Interviewer: How does the starting design, an 88-residue minibinder, sit on this DUF6877 domain-containing protein from Ligilactobacillus?

Target: MTAKEKIVELLSKYSYPMSVVDDIRGRVGDFYLSGNSSDDNDPYLWQQVRYLENVKKFVLEMSE

Starting binder: MEEIFSSPDSIFRALLKAIKNPKKLKELFLELADKFSSEDFEELMIIFLRFLNDHDKEEDVEEYARIFSIIELLAILSEEKKKREKKQ

A model of the two together, with the target as the first chain:
């Protein structure tokens, strides 16, 4: 599973706050539009996976 | 002084300034526990997590651990506030 695919999976599976969804869409869009890389496994995209997993852990799961 | 507790962004900056000062951090957290709702704590946690995302390339492992400790304490305070809100 690529980092891009993991980002899509997390966003579809969990009810992230809209501010987080908007932030991630902006960061991922800027990544692909920048022309610096198009690698779906780029370390920057894995960085976004870690961000979403931390929000899930601390905000979504602990507030339950 | 009171202005720093009027918004999560101001509190975020104050906590970052105090990140290596356990005494000051404890003072700030005691005031937050008194003044912030569970929703305020959740917003503050997202601000810290966004900050970590912006600085994920930092080499200072100790600073990252301190920030995660702050986030964990914010999560505990958020849960405690939810319990108090339900008891009313």
């Amino acid at each position: 599973m690529t980092a891009k695919e993991k980002i899509v999976e997390l966003l579809s599976k969990y009810s992230y706050p809209m501010s987080v969804v908007d932030d991630i869409r902006g960061r991922v869009g800027d990544f692909y539009l920048s022309g610096n890389s198009s690698d779906d496994n780029d370390p920057y995209l894995w960085q976004q996976v870690r961000y979403l997993e931390n929000v899930k852990k601390f905000v979504l799961e602990m507030s339950e | 002084m009171e202005e720093i507790f009027s918004s999560p962004d101001s509190i975020f900056r104050a906590l970052l300034k105090a990140i290596k000062n356990p005494k000051k951090l404890k003072e700030l957290f005691l005031e937050l526990a008194d003044k912030f709702s569970s929703e305020d704590f959740e917003e503050l946690m997202i601000i810290f997590l966004r900050f970590l995302n912006d600085h994920d390339k930092e080499e200072d492992v100790e600073e990252y651990a301190r920030i995660f400790s702050i986030i964990e304490l914010l999560a505990i305070l958020s849960e405690e506030k939810k319990k108090r809100e339900k008891k009313q």

Designer: All structures and binding effects here are predictions, and experiments might disagree. Binder helix 4 runs from a hydrophobic area around target V55, F58 and V59 to a polar patch around target R27, Q47 and Q48. Helix 5 lies against target F58 and M62. Each variant is made from and compared with the baseline, the best design so far, and only improvements carry forward.

Interviewer: Binder I46 rests on target P17 and V20, and binder I71 on target F58. Would switching to I46Y/I71H improve the design?

Designer: No, a large setback is predicted, with no reliable binding pose. These nonpolar spots may dislike bulkier, more polar rings, though either change could be responsible.

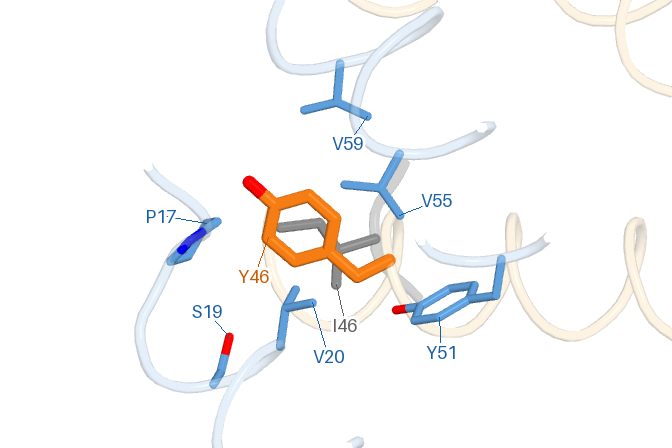
I46Y near target P17 and V20, with the old side chain gray, the new one orange and target residues blue. Dashes in these pictures mark polar contacts in a single prediction; the discussion ignores those that don't recur across predictions.

Interviewer: Binder L49 nestles among target Y51, N54 and V55, while binder E79 grazes target M62. Is L49Y/E79A bad news?

Designer: Yes, predicted binding suffers badly, and the binder's placement becomes uncertain. Tyrosine may be too large for the leucine's space.

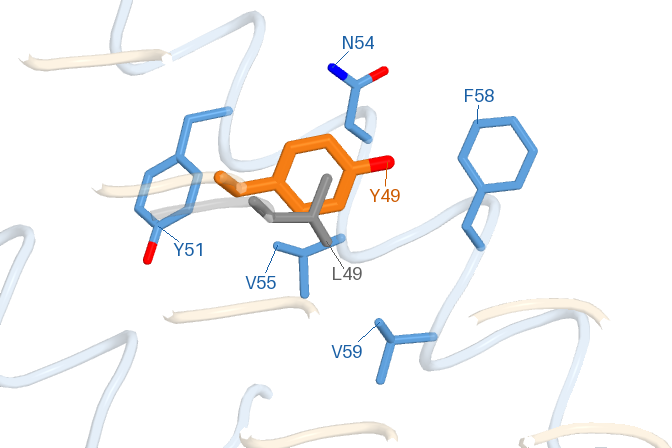
L49Y beside target Y51, N54 and V55.

Interviewer: Binder N53 hydrogen-bonds to target Q47 and Q48, and binder K82 touches target S63. Is N53K/K82N favourable?

Designer: No, it is modelled as strongly unfavourable, without a convincing pose. A long, positive lysine may fit poorly near target R27, though K82N could contribute.

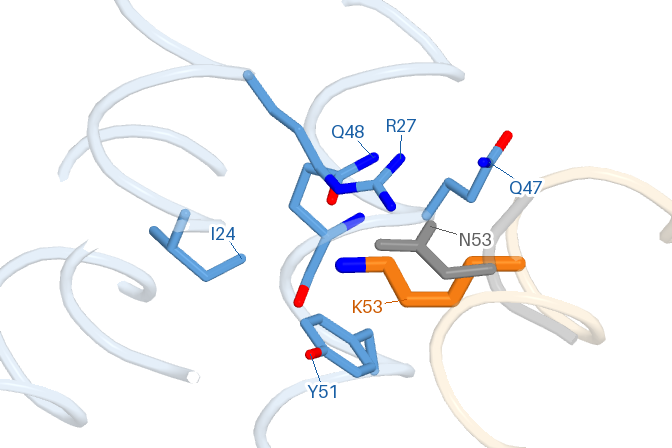
N53K, overlaid on the baseline's pose, near target R27, Q47 and Q48.

Interviewer: Binder R50 forms a salt bridge with target D23, and binder F68 meets target N54 and F58. How does R50L/F68Y change binding?

Designer: It sharply erodes predicted binding, leaving no trustworthy arrangement. Leucine cannot pair with a charge, and tyrosine brings a hydroxyl to a largely nonpolar contact. Either might hurt.

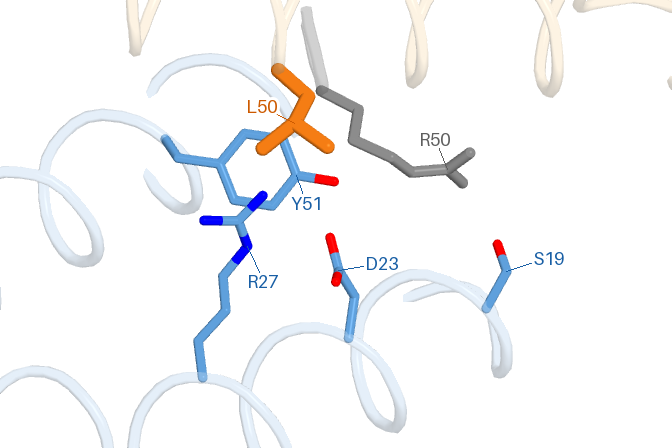
R50L near target D23, R27 and Y51.

Interviewer: Binder M45 covers target F58 and V59. Binder D56, in a loop, touches target Q47 and pairs with target R50. Is M45L/D56E an improvement or a regression?

Designer: Neither; it is predicted to perform on par, so the baseline stays. Leucine retains only target V59, and glutamate keeps the salt bridge. Binder N53 loses its side-chain hydrogen bonds, but binder L49 reaches target F58, perhaps compensating.

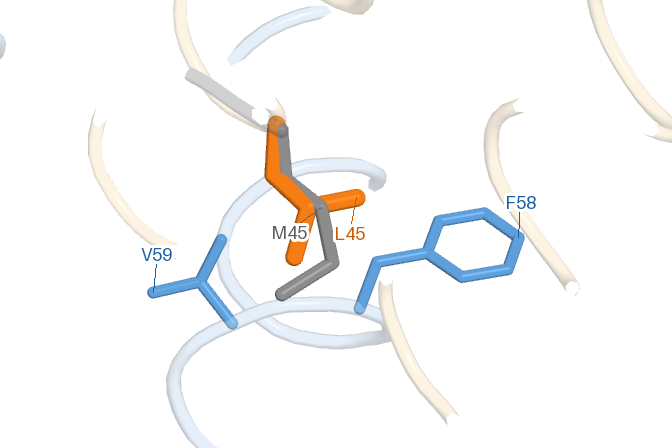
M45L beside target F58 and V59.

Interviewer: I46Q/L49Y replaces the isoleucine on target P17 and V20 and the leucine on target Y51, N54 and V55. Would adopting it help?

Designer: No, it is a large computed setback, with no dependable pose. Both helix 4 positions trade aliphatic side chains for more polar ones, which probably disrupts packing.

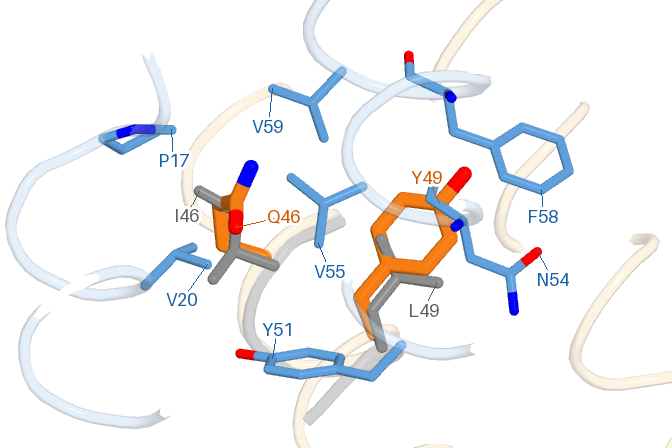
I46Q/L49Y, overlaid on the baseline's pose, with target P17, V20, Y51 and V55.

Interviewer: N53E/K82Y changes the asparagine bonded to target Q47 and Q48, and the helix 5 lysine beside target S63. Frankly, is that bad news?

Designer: Yes, modelled binding suffers greatly, and no clear placement emerges. Variants with either charge at binder position 53 fare badly, so length may matter more than sign. Both also change position 82, which leaves the cause open.

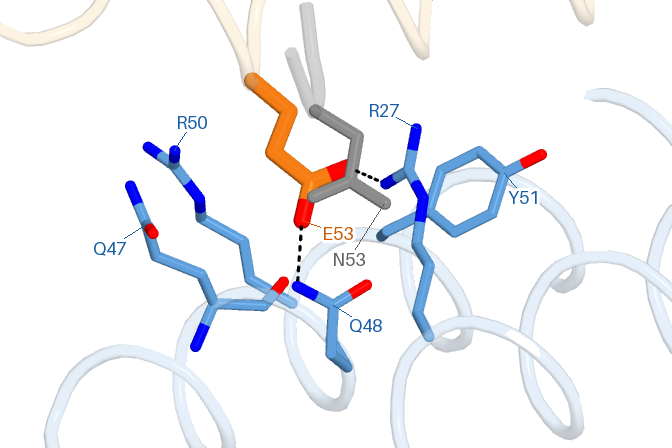
N53E near target R27, Q47, Q48 and Y51.

Interviewer: Binder E2 in helix 1 and H55 in helix 4 have no lasting target contact. Could you say whether E2P/H55N is favourable?

Designer: Yes, it is predicted to be favourable, and it becomes the baseline. Neither new residue steadily touches the target, so contacts don't explain the gain. Proline often suits the start of a helix and asparagine its end, so an effect on the binder's own shape is possible.

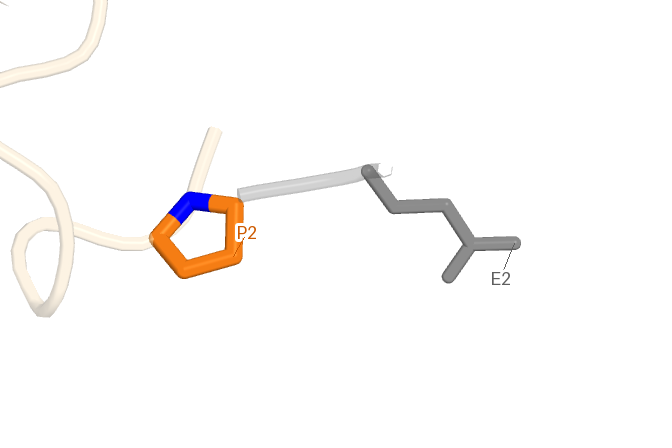
E2P, with the old binder overlaid on the new pose and no target residue close enough to draw.

Interviewer: Binder D54 forms a salt bridge with target R27, and binder F68 in helix 5 leans on target F58. What does D54E/F68A do to binding?

Designer: It severely erodes predicted binding. Glutamate preserves the bridge, but alanine loses target F58, and binder L49 slips off target Y51. Removing the aromatic ring seems the likelier cause, although the longer acid could also shift helix 4.

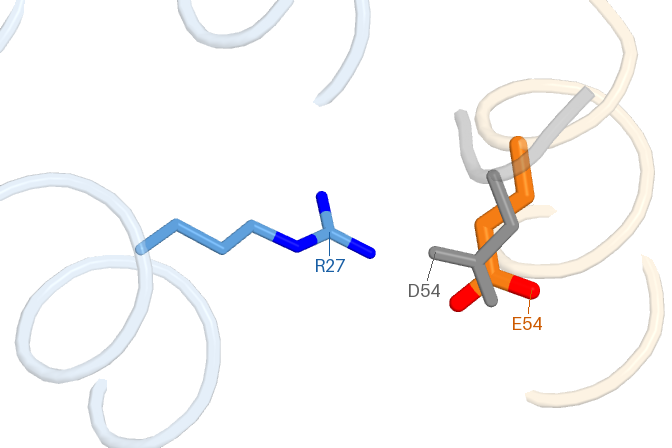
D54E beside target R27.

Interviewer: Binder M45 lies on target F58 and V59, and binder N53 bonds to target Q47 and Q48. Is M45L/N53Q an improvement or a regression?

Designer: A predicted regression. Leucine again keeps only target V59. Glutamine's side chain bonds to the backbone of target Q47, giving up the bonds asparagine's side chain makes. Since M45L also appears in a neutral variant, glutamine's extra length is the stronger suspect.

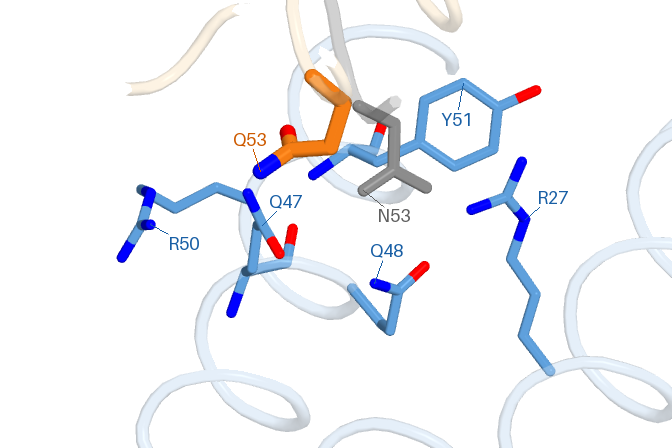
N53Q near target Q47, Q48 and Y51.

Interviewer: Binder R13 in helix 2 and S78 in helix 5 make no steady contact, while binder E79 brushes target M62 and E64. Would moving to R13N/S78M/E79A improve the design?

Designer: Yes, an improvement is predicted, and all three changes join the baseline. Binder M78 settles against target V59 and M62, plausibly extending the hydrophobic interface, though binder M45 loses target F58. Alanine at 79 still skims target M62 and may relieve repulsion from target E64. Binder N13 makes no lasting contact. No single change can take the credit.

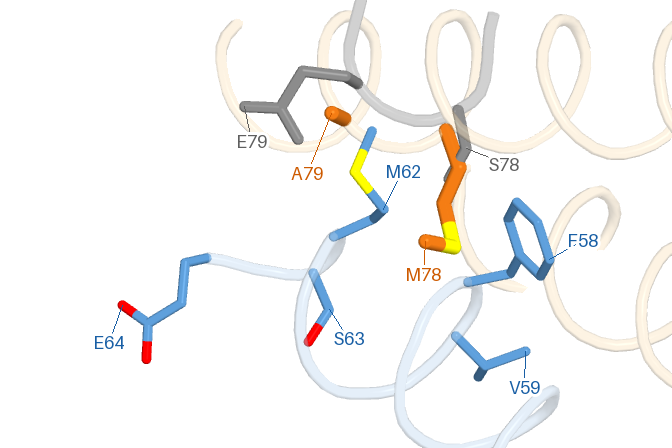
S78M/E79A near target V59, M62 and E64.

Interviewer: Binder L28 and D34 sit in helix 3, with no persistent contact to the target. Is L28I/D34K bad news?

Designer: No, it's neutral news for predicted binding, and the baseline stays. Neither replacement engages the target. The salt bridge from binder R50 to target D23 disappears, which suggests that it is dispensable.

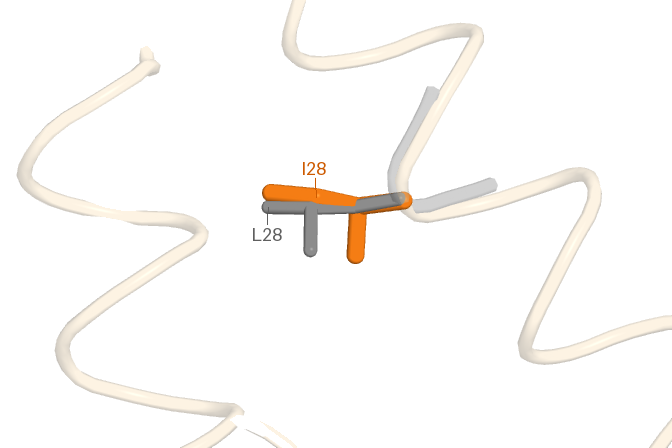
L28I, with no target residue near enough to show.

Interviewer: Binder M45 now rests only on target V59, and binder D56 touches target Q47 and pairs with target R50. Is M45I/D56E favourable?

Designer: Yes, it is computed to be favourable, making it the new baseline. Both residues keep those contacts, and binder A75 gains target F58. The contrast with the neutral M45L/D56E hints that isoleucine fits better than leucine, but the baselines differ, so the comparison doesn't isolate it.

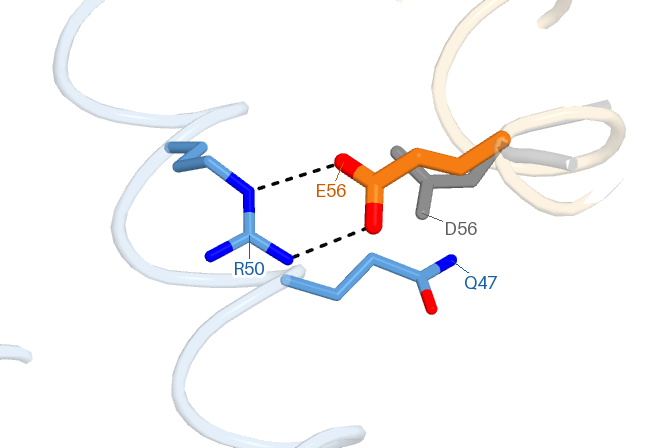
D56E beside target Q47 and R50.

Interviewer: Along helix 5, binder F68 meets target F58, and binder A75 meets target F58 and M62. How does F68I/A75Y affect binding?

Designer: It greatly weakens modelled binding. Isoleucine makes no steady contact. Tyrosine keeps alanine's partners and adds a hydrogen bond to the backbone of target M62, but binder M78 loses target V59. Losing the ring at 68 may remove an anchor, while the bulk at 75 may displace the helix.

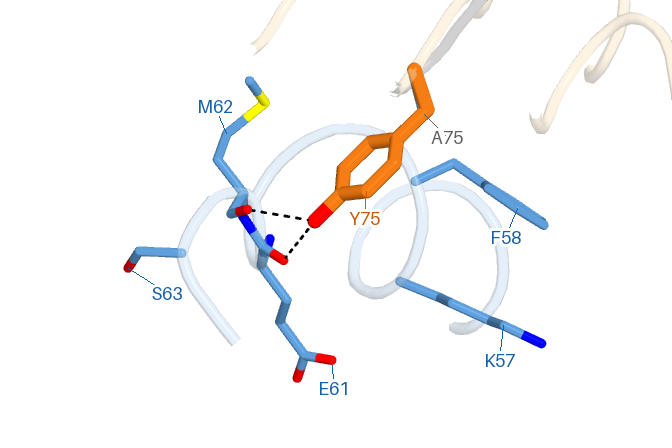
A75Y near target F58, E61 and M62.

Interviewer: Binder L49 sits among target Y51, N54 and V55. Binder R50 now only grazes target D23, R27 and Y51, and binder A79 rests on target M62. Would swapping to L49V/R50A/A79I help?

Designer: No, it is a predicted setback. Valine keeps leucine's partners, alanine touches target Y51, and isoleucine stays on target M62. However, binder A75 loses target F58, and binder M78 loses target M62. Shrinking side chains on one helix while enlarging one on the other may tilt the binder.

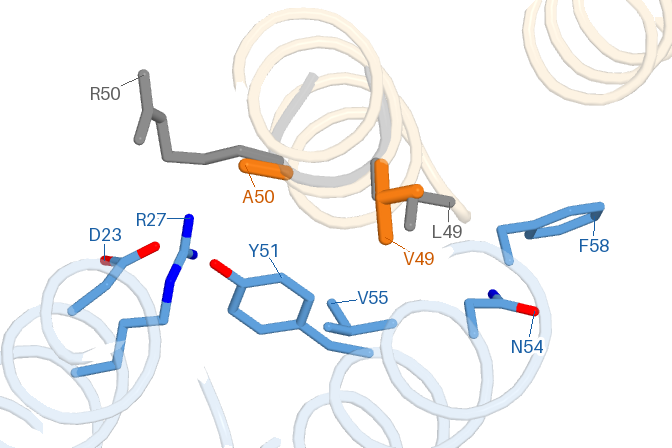
L49V/R50A near target D23, R27, Y51 and V55.

Interviewer: R50N/A79D replaces that same arginine near target D23, R27 and Y51, and the alanine on target M62. Is it bad news?

Designer: Yes, predicted binding suffers heavily. Asparagine gains hydrogen bonds to target R27 and Y51, but aspartate hardly reaches target M62, and binder M78 loses that contact. An acid beside this nonpolar residue, with target E64 nearby, may cost more than the new bonds return.

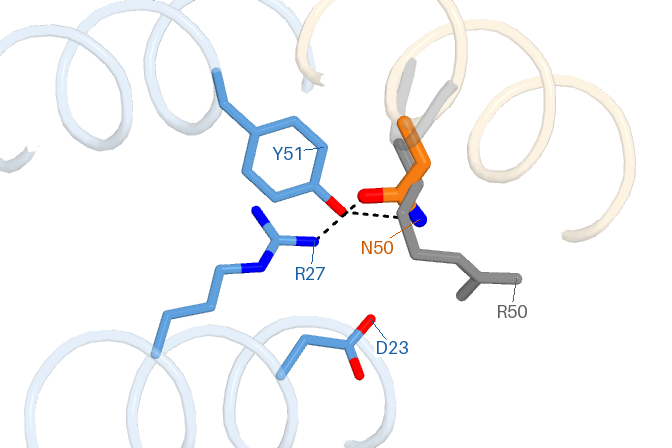
R50N near target D23, R27 and Y51.

Interviewer: In helix 4, binder E42 lies against target V59, and binder L49 against target Y51, N54 and V55. Is E42K/L49F an improvement or a regression?

Designer: A computed regression. Lysine keeps target V59, and phenylalanine adds target F58 to leucine's partners, so the contacts don't explain the drop. A ring may crowd position 49, consistent with the tyrosine variants, or the charge reversal at 42 may be to blame.

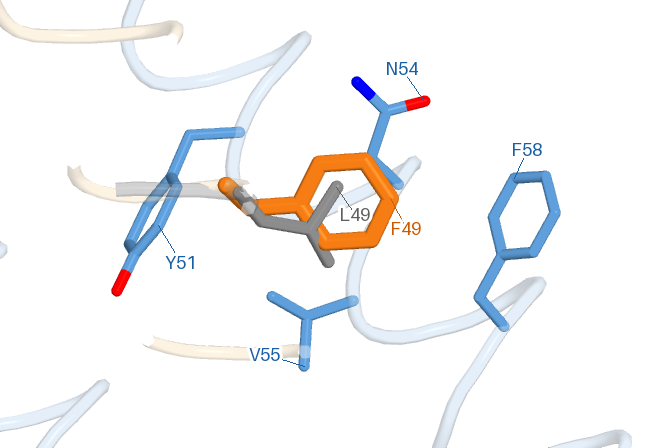
L49F among target Y51, N54, V55 and F58.

Interviewer: Binder D54 pairs with target R27, while binder E56 pairs with target R50 and touches target Q47. Is D54Q/E56V favourable?

Designer: No, it is predicted to be very unfavourable. Glutamine still touches target R27 but has no charge to offer, and valine makes no lasting contact. Binder N53 also loses its side-chain bonds to the side chains of target Q47 and Q48. Binder E58 takes over the bridge to target R50, but apparently cannot make up for removing both acids.

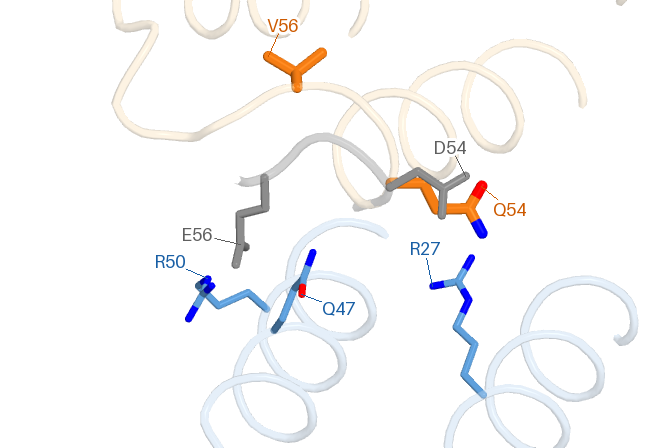
D54Q/E56V near target R27, Q47 and R50.

Interviewer: Binder N53 bonds to target Q47 and Q48 and leans on target Y51, while binder I71 touches target F58. How does N53A/I71A change binding?

Designer: It leaves predicted binding about as it is, so the baseline stays. Binder A53 keeps its backbone hydrogen bond to target Q47 and its contact with target Y51, and binder A71 still reaches target F58. Binder R50 picks up a bond to target Q48, perhaps compensating. Position 53 seems to tolerate a shorter side chain better than a longer one.

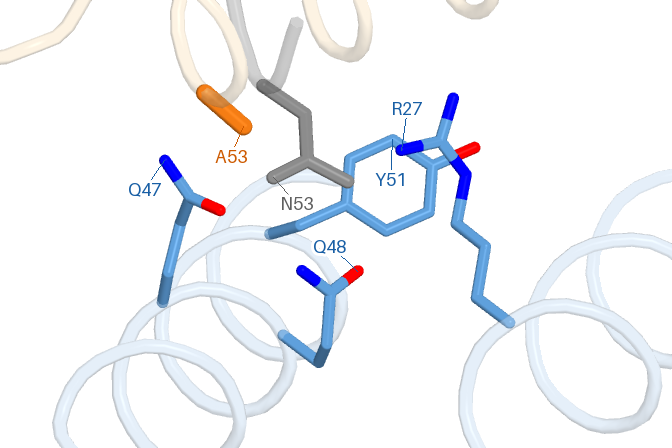
N53A near target Q47, Q48 and Y51.

Interviewer: Which design is best overall?

Designer: The one carrying E2P/R13N/M45I/H55N/D56E/S78M/E79A. It is predicted to bind far better than the start, with a confidently modelled interface.

Final binder: MPEIFSSPDSIFNALLKAIKNPKKLKELFLELADKFSSEDFEELIIIFLRFLNDNEKEEDVEEYARIFSIIELLAILMAEKKKREKKQ

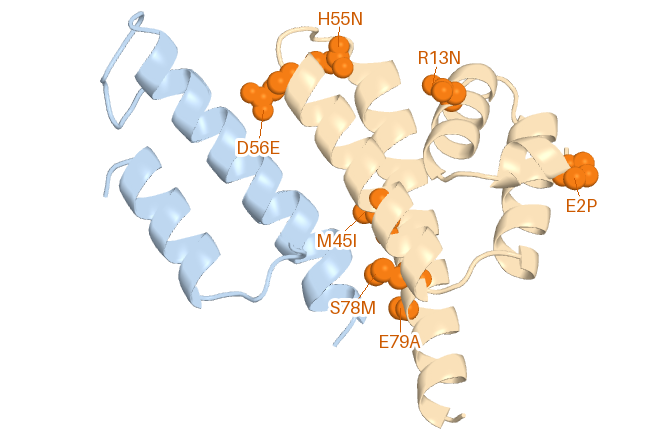
The whole final complex, with the target pale blue, the binder pale orange and side chains that differ from the start as orange spheres.

Interviewer: What does this target want from a binder?

Designer: The changes come in groups, so preferences at single positions are inferences. The predictions favour aliphatic side chains on binder helix 4: I45 against target V59, I46 against target P17 and V20, and L49 among target Y51, N54 and V55. On helix 5, they favour phenylalanine at 68 against target F58, methionine at 78 across target V59 and M62, and small alanines at 75 and 79. At the polar end, they favour acids at binder 54 and 56 facing target R27 and R50, with a compact residue at binder 53.

They disfavour rings at binder 46 and 49, glutamine at 46, longer side chains at 53, replacing F68, bulk at 75, an acid at 79, and removing the charges at 54 and 56 together.